The target was an archaeal ribosomal protein L7Ae/L30e/S12e/Gadd45 domain-containing protein.

Target sequence: MSVKELKEGIEEGKVVFGIKQALKVGKKAKNIFIAKDTRDSTVEKLEKAELAFDVLKSKEDLTKELNLDFACEVFCLYQGVSHKGAK

Starting nanobody: QVQLVESGGALVQPGGSLRLSCAASGFTVSTAYMRWYRQAPGKEREWVAAISSDGSYTTYEDSVKGRFTISRDDARNTVYLQMNSLKPEDTAVYYCAAIVKLRAPGTSRPEWYNHWGQGTQVTVSS

Predicted structure:
Amino acid sequence: MSVKELKEGIEEGKVVFGIKQALKVGKKAKNIFIAKDTRDSTVEKLEKAELAFDVLKSKEDLTKELNLDFACEVFCLYQGVSHKGAK
Amino acid sequence: QVQLVESGGALVQPGGSLRLSCAASGFTVSTAYMRWYRQAPGKEREWVAAISSDGSYTTYEDSVKGRFTISRDDARNTVYLQMNSLKPEDTAVYYCAAIVKLRAPGTSRPEWYNHWGQGTQVTVSS
């Protein structure tokens, strides 16, 4: 629900980035977050996939606060083992 | 001037049923992504149910599937949560939420915003 939760998930390797990756995780997601300047077409994809999401800050603000090298509209936090470390 | 007002929260026995209502004003529910969340004491707020903007799809958190039903009455601009087979674990403050695209003062274009109601208490206890 908050940028803090998302930041902690990134540090733990529990976040995937972007609409395509979020759709792959799907209903296994613990939380899905979008930037407030996310495109309508991206939001429509989440809705049609029947995925709940919360709205955070702008892409620019999230890039700065999360210390990212890229702008991102969609962030997907999942439960369980890290994607990178899974299996 | 977006406003969401929940009602219908009560004390019920395990196995009981409740219907929560969320009256919306300042926007039309059919143009928004309407949701229910809940927050139990000492826990973070969690998503419970969502309904698509055109009302054609509903989705639920796993622990409530088959017991809870989200629905919408566009004529009354109201969203509902029918809760059946209630368990003590369902005890929480339930919040109606809307994700609406609005132009805020000082912005150059519309953006997505969360809006929340005040919450309504549901207590499931003997």

All structures and binding outcomes here were predicted by computer, not measured.

## Step 1: Positions 52 and 58

Given Ser52Asp + Thr58His, the nanobody was expected to equal the starting design in binding. In CDR2, Ser52 had only grazed target Glu47, whereas aspartate rested against it, perhaps offsetting closer contact with charge repulsion. His58 merely brushed target Glu50. Neither swap was kept.

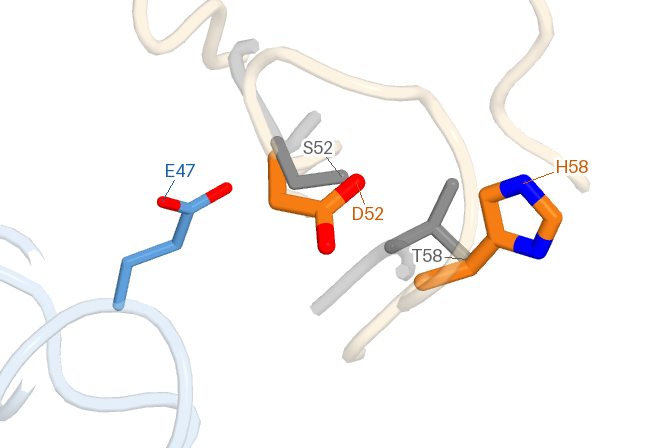
Ser52Asp + Thr58His near target Glu47, with old side chains gray, new ones orange and target residues blue. Dashes in these pictures mark polar contacts in a single prediction; the description keeps to bonds found in a majority of the models.

## Step 2: Positions 99 and 114

Introduced into the starting design, Ile99Ala + Asn114Thr impaired predicted binding. Both CDR3 positions stopped packing against target Val55, although Ala99 still met target Phe53 and Thr114 kept the hydrogen bond to Val55's backbone. The smaller side chains probably left this hydrophobic patch less well covered.

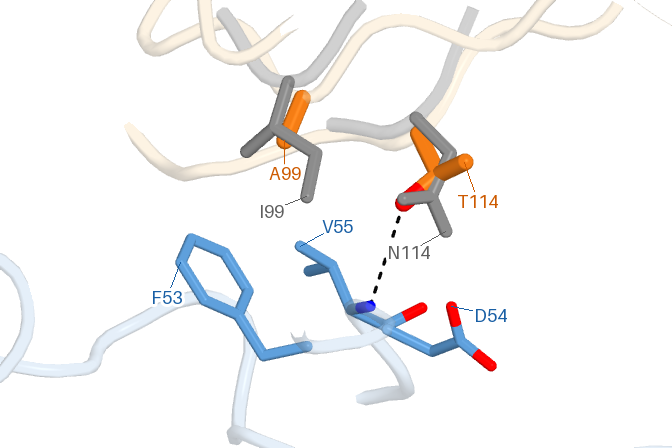
Ile99Ala + Asn114Thr beside target Phe53, Asp54 and Val55.

## Step 3: Positions 101, 111 and 114

The Lys101Ile + Glu111Asp + Asn114Leu variant performed far worse than the starting design in the predictions. Lys101 and Glu111 had formed salt bridges with target Asp40 and Lys36, respectively, and Asn114 had hydrogen-bonded to target Val55's backbone. The variant could not be placed reliably, so disruption of these polar links was only a plausible cause.

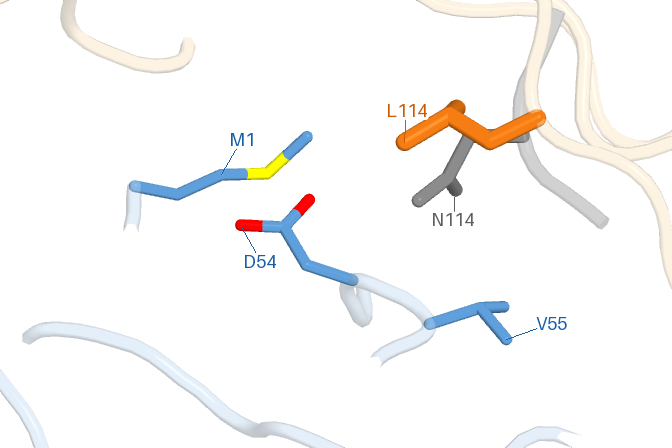
Asn114Leu with target Met1, Asp54 and Val55.

## Step 4: Positions 53, 59 and 111

With Ser53Val + Thr59Arg + Glu111Asp, binding was expected to fall short of the starting design. Valine, lacking a hydroxyl, lost Ser53's hydrogen bonds to Glu47 on a target helix. Arg59 left target Glu50 for the backbone of target Lys27 and Ala29, while Asp111 kept the salt bridge to target Lys36. New contacts elsewhere, including a bridge from binder Arg103 to target Asp40, apparently did not compensate.

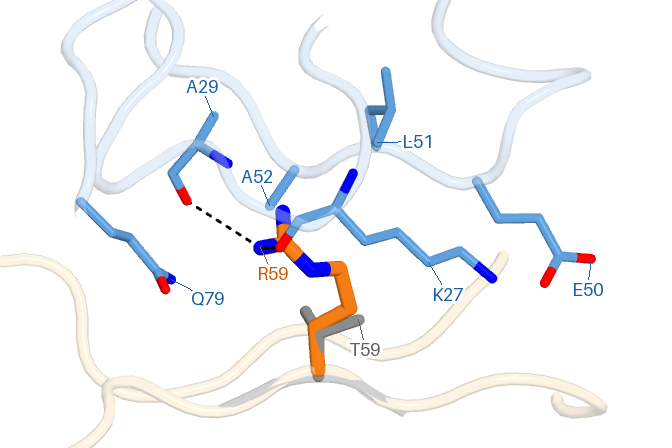
Thr59Arg near target Lys27, Ala29 and Glu50, with the old binder overlaid on the new pose.

## Step 5: Positions 33, 99 and 113

Swapping in Tyr33Phe + Ile99Gln + Tyr113Asn sharply weakened predicted binding relative to the start. Tyr33 in CDR1 and Ile99 had both leaned on target Phe53, while Tyr113 had skimmed target Lys36. No dependable pose emerged, but polar glutamine may have suited the hydrophobic patch poorly.

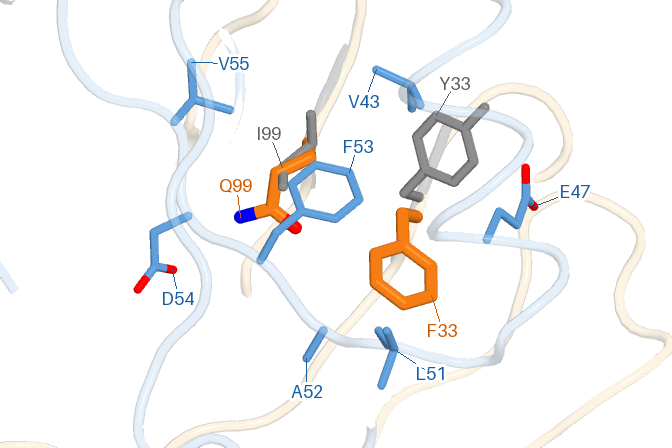
Tyr33Phe + Ile99Gln facing target Val43, Glu47, Phe53 and Val55.

## Step 6: Positions 53 and 99

In the model, Ser53Phe + Ile99Trp fared far worse than the starting design. Large rings replaced the serine bonded to target Glu47 and the isoleucine against target Phe53 and Val55. Crowding was possible at either site, though the complex was too uncertain to tell.

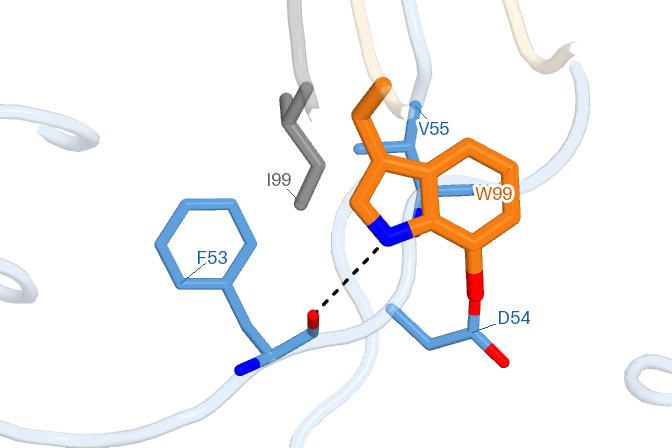
Ile99Trp beside target Phe53, Asp54 and Val55.

## Step 7: Position 112

Given Trp112Tyr, the variant was expected to surpass the starting design in binding, and it became the best design so far. The CDR3 tryptophan had spread across target Ile34, Lys36, Thr38, Asp40, Val43 and Val55. Tyrosine covered less but retained the valine contacts and the backbone hydrogen bond with Lys36. It also traded a hydrogen bond to Thr38's backbone for one to Asp40, suggesting that a well-placed hydroxyl mattered more than ring size.

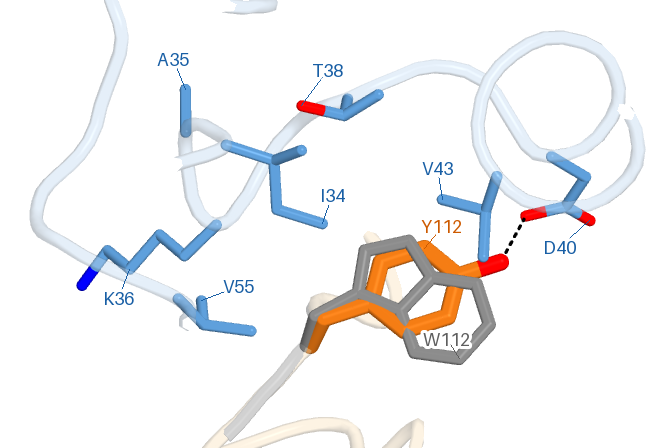
Trp112Tyr among target Lys36, Thr38, Asp40, Val43 and Val55.

## Step 8: Positions 99 and 101

Added to the best design so far, Ile99Trp + Lys101Arg severely impaired predicted binding. Arginine preserved the charge that had paired with target Asp40, but no trustworthy pose showed whether the bridge survived. Tryptophan at 99 had also featured in step 6, making its bulk beside target Phe53 and Val55 a suspect, though it was never tested alone.

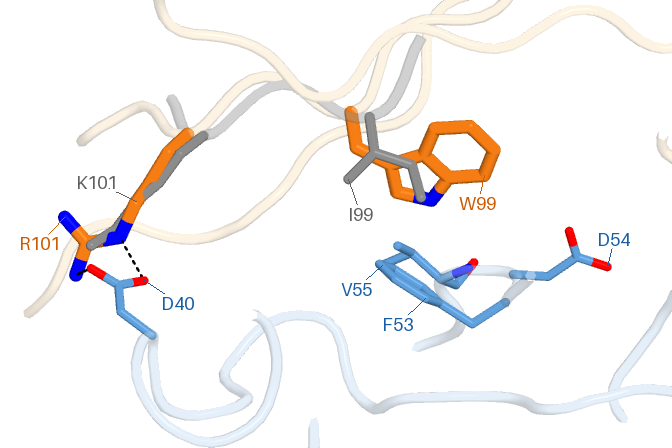
Ile99Trp + Lys101Arg with target Asp40, Phe53, Asp54 and Val55.

## Step 9: Position 30

The Ser30Asn variant was predicted to perform on par with the best design so far. Neither side chain at this CDR1 position made lasting contact with the target, and the swap was set aside.

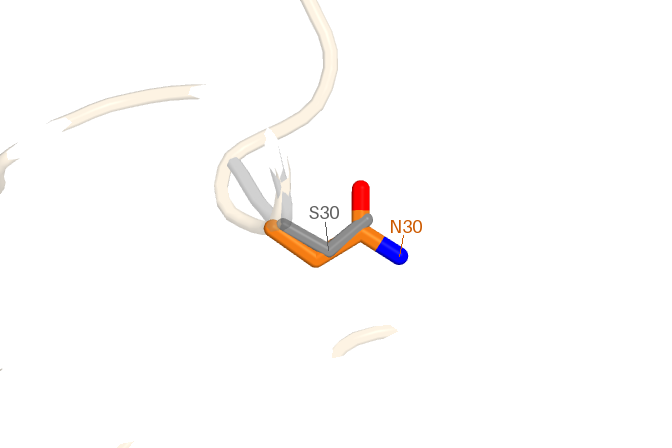
Ser30Asn, with no target residue near enough to draw.

## Step 10: Positions 30 and 56

With Ser30Asn + Ser56Arg, binding was expected to exceed that of the best design so far, and both swaps were carried forward. Since Ser30Asn alone had changed little, the gain pointed to Arg56 in CDR2, alone or in combination. Contacts did not explain it, as neither position steadily touched the target before or after.

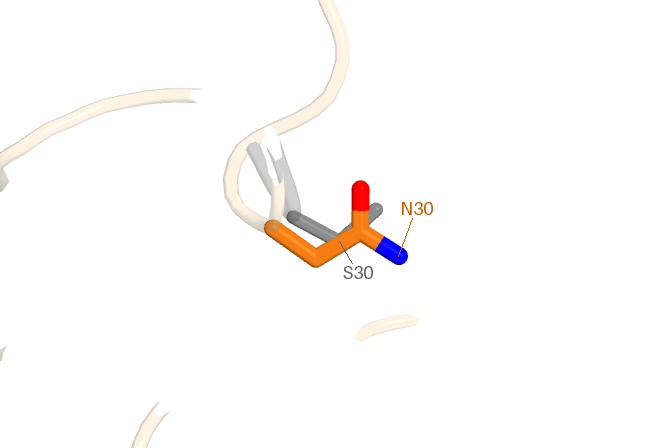
Ser30Asn in the paired variant, with no target residue within drawing range.

## Step 11: Positions 52 and 53

Placed in the best design so far, Ser52Tyr + Ser53Asn left predicted binding about the same and was not kept. Tyr52 stayed against target Glu47 and reached on to target Glu50 and the Leu51 backbone. Asn53 lost serine's hydrogen bonds to Glu47, while binder Tyr33 moved its hydrogen bond from Leu51 to Glu47. Gains and losses seemingly cancelled.

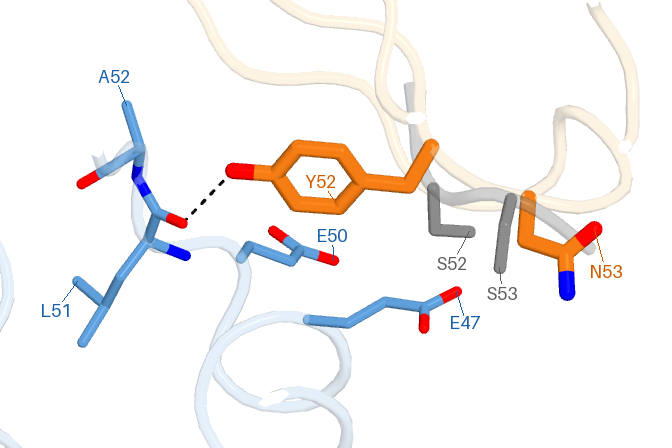
Ser52Tyr + Ser53Asn beside target Glu47, Glu50, Leu51 and Ala52.

## Step 12: Positions 57 and 111

Tyr57Trp + Glu111His was computed to perform far worse than the best design so far. Trp57 kept tyrosine's contacts with target Lys48 and Glu50 and added Glu47. His111 still lay against target Lys36 and Asp37, but the usually neutral histidine made no salt bridge to Lys36. That loss was a plausible cause, though the swaps were not separated.

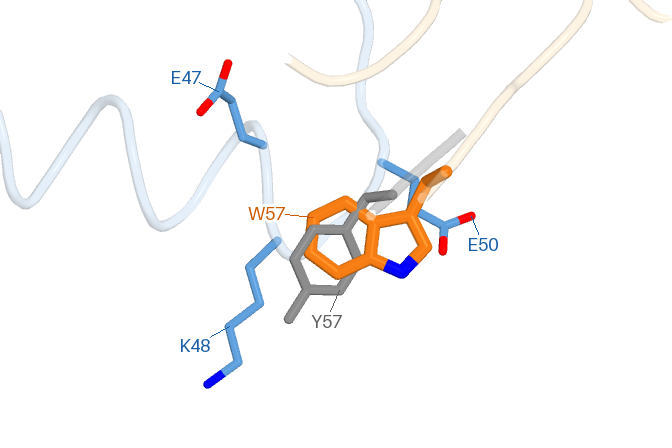
Tyr57Trp with target Glu47, Lys48 and Glu50.

## Step 13: Positions 53, 57 and 113

Given Ser53Asp + Tyr57Leu + Tyr113Phe, the variant was expected to fall far short of the best design so far. Asp53 put a negative charge beside target Glu47 in place of hydrogen bonds, probably repelling it. Leu57 lost target Lys48, and Phe113 scarcely reached target Lys36. Binder Trp47, Ser52 and Thr59 also lost contacts, suggesting wider loosening.

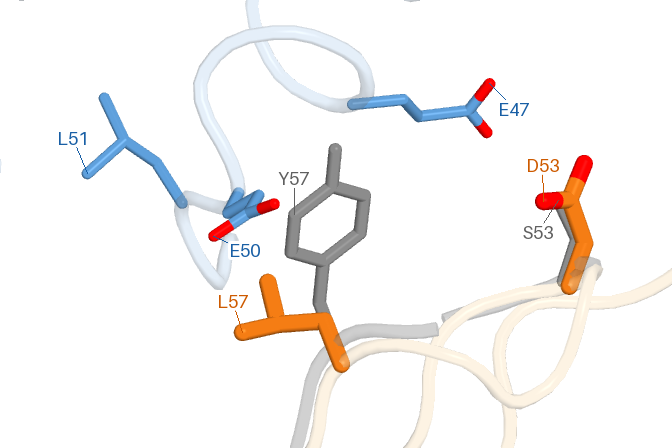
Ser53Asp + Tyr57Leu near target Glu47, Glu50 and Leu51, with the old binder overlaid on the new pose.

## Step 14: Position 112

Swapped into the best design so far, Tyr112His reduced predicted binding. Histidine kept the backbone bond with target Lys36 and the packing against target Val43 and Val55. Like the original tryptophan, however, it hydrogen-bonded to target Thr38's backbone instead of Asp40, again implying that tyrosine's hydroxyl mattered.

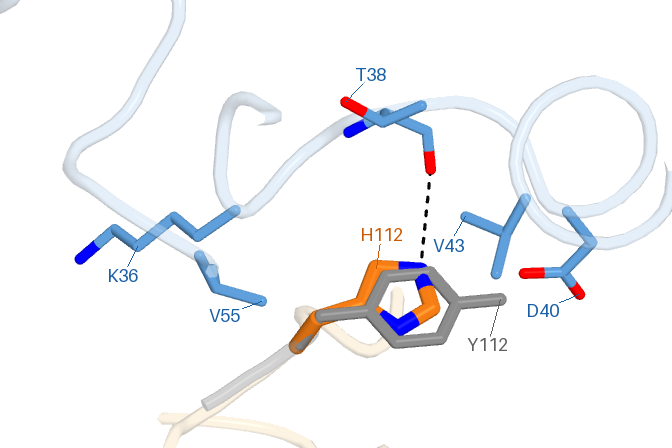
Tyr112His among target Lys36, Thr38, Asp40, Val43 and Val55.

## Step 15: Positions 33, 102 and 114

Tyr33Leu + Leu102Glu + Asn114Gln outperformed the best design so far in the predictions, and all three swaps were kept. The longer Gln114 preserved the contacts with target Val55 while adding packing and a hydrogen bond to target Asp54. Leu33 still met target Glu47 and Phe53 but gave up the bond to Leu51's backbone, and position 102 had no steady contact either way.

Binder Arg35 lost a salt bridge to target Asp54, and binder Ser53 held target Glu47 only through its own backbone. Glutamine's reach may have outweighed these losses, but no swap was isolated.

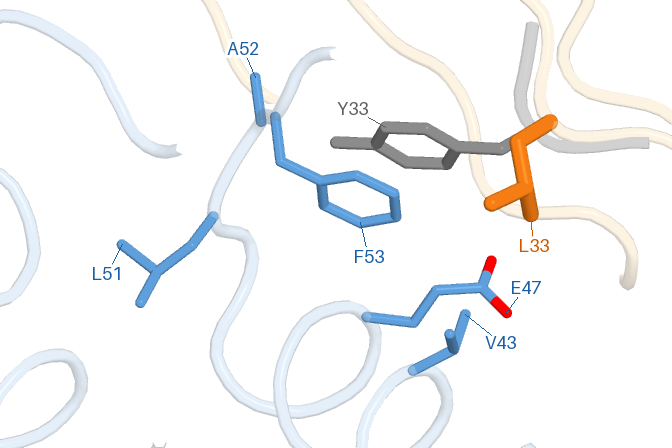
Tyr33Leu facing target Val43, Glu47, Leu51, Ala52 and Phe53.

## Step 16: Position 112

With Tyr112Leu, binding was expected to drop far below that of the best design so far. Leucine kept contact with target Lys36 and Val55 but lost the Asp40 hydrogen bond and the Val43 packing. Binder Tyr113 and Gln114 lost packing too. Lacking both ring and hydroxyl may explain why leucine cost more than histidine had.

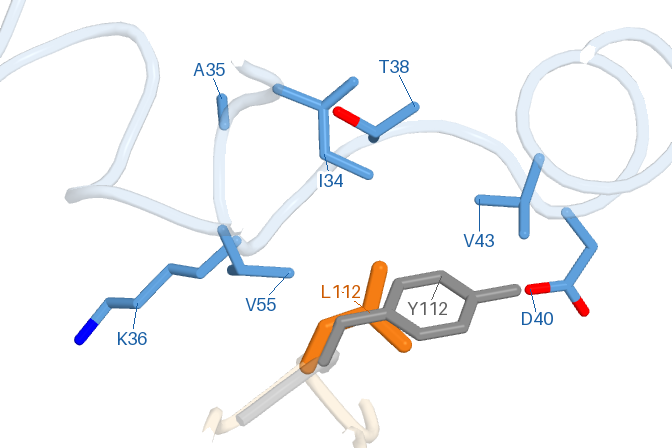
Tyr112Leu among target Lys36, Asp40, Val43 and Val55.

## What this target wants

The best design overall came from step 15 and was predicted to bind far better than the start. It carried Ser30Asn + Tyr33Leu + Ser56Arg + Leu102Glu + Trp112Tyr + Asn114Gln.

Final sequence: QVQLVESGGALVQPGGSLRLSCAASGFTVNTALMRWYRQAPGKEREWVAAISSDGRYTTYEDSVKGRFTISRDDARNTVYLQMNSLKPEDTAVYYCAAIVKERAPGTSRPEYYQHWGQGTQVTVSS

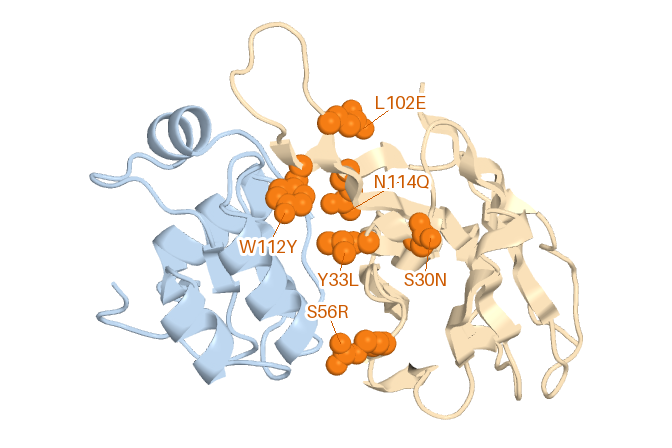
The final complex, with the target pale blue, the binder pale orange and side chains that differ from the start as orange spheres.

The predictions favored a hydrophobic center, with binder Leu33, Ile99 and Tyr112 covering target Phe53, Val55 and Val43. The clearest preference was for tyrosine at 112, the only residue tried there that hydrogen-bonded to target Asp40. Around this center, favored designs paired binder Lys101 with target Asp40, binder Glu111 with target Lys36, and binder Tyr37 and Gln114 with target Asp54. In CDR2, they kept small, polar Ser53 by target Glu47 and included Arg56, whose role remained unexplained.

The predictions disfavored shrinking, enlarging or adding polarity to binder Ile99, removing the charge at 101 or 111, and placing a hydrophobic or acidic residue at 53. These cautions came from combined swaps, so they were less certain than the preference at 112.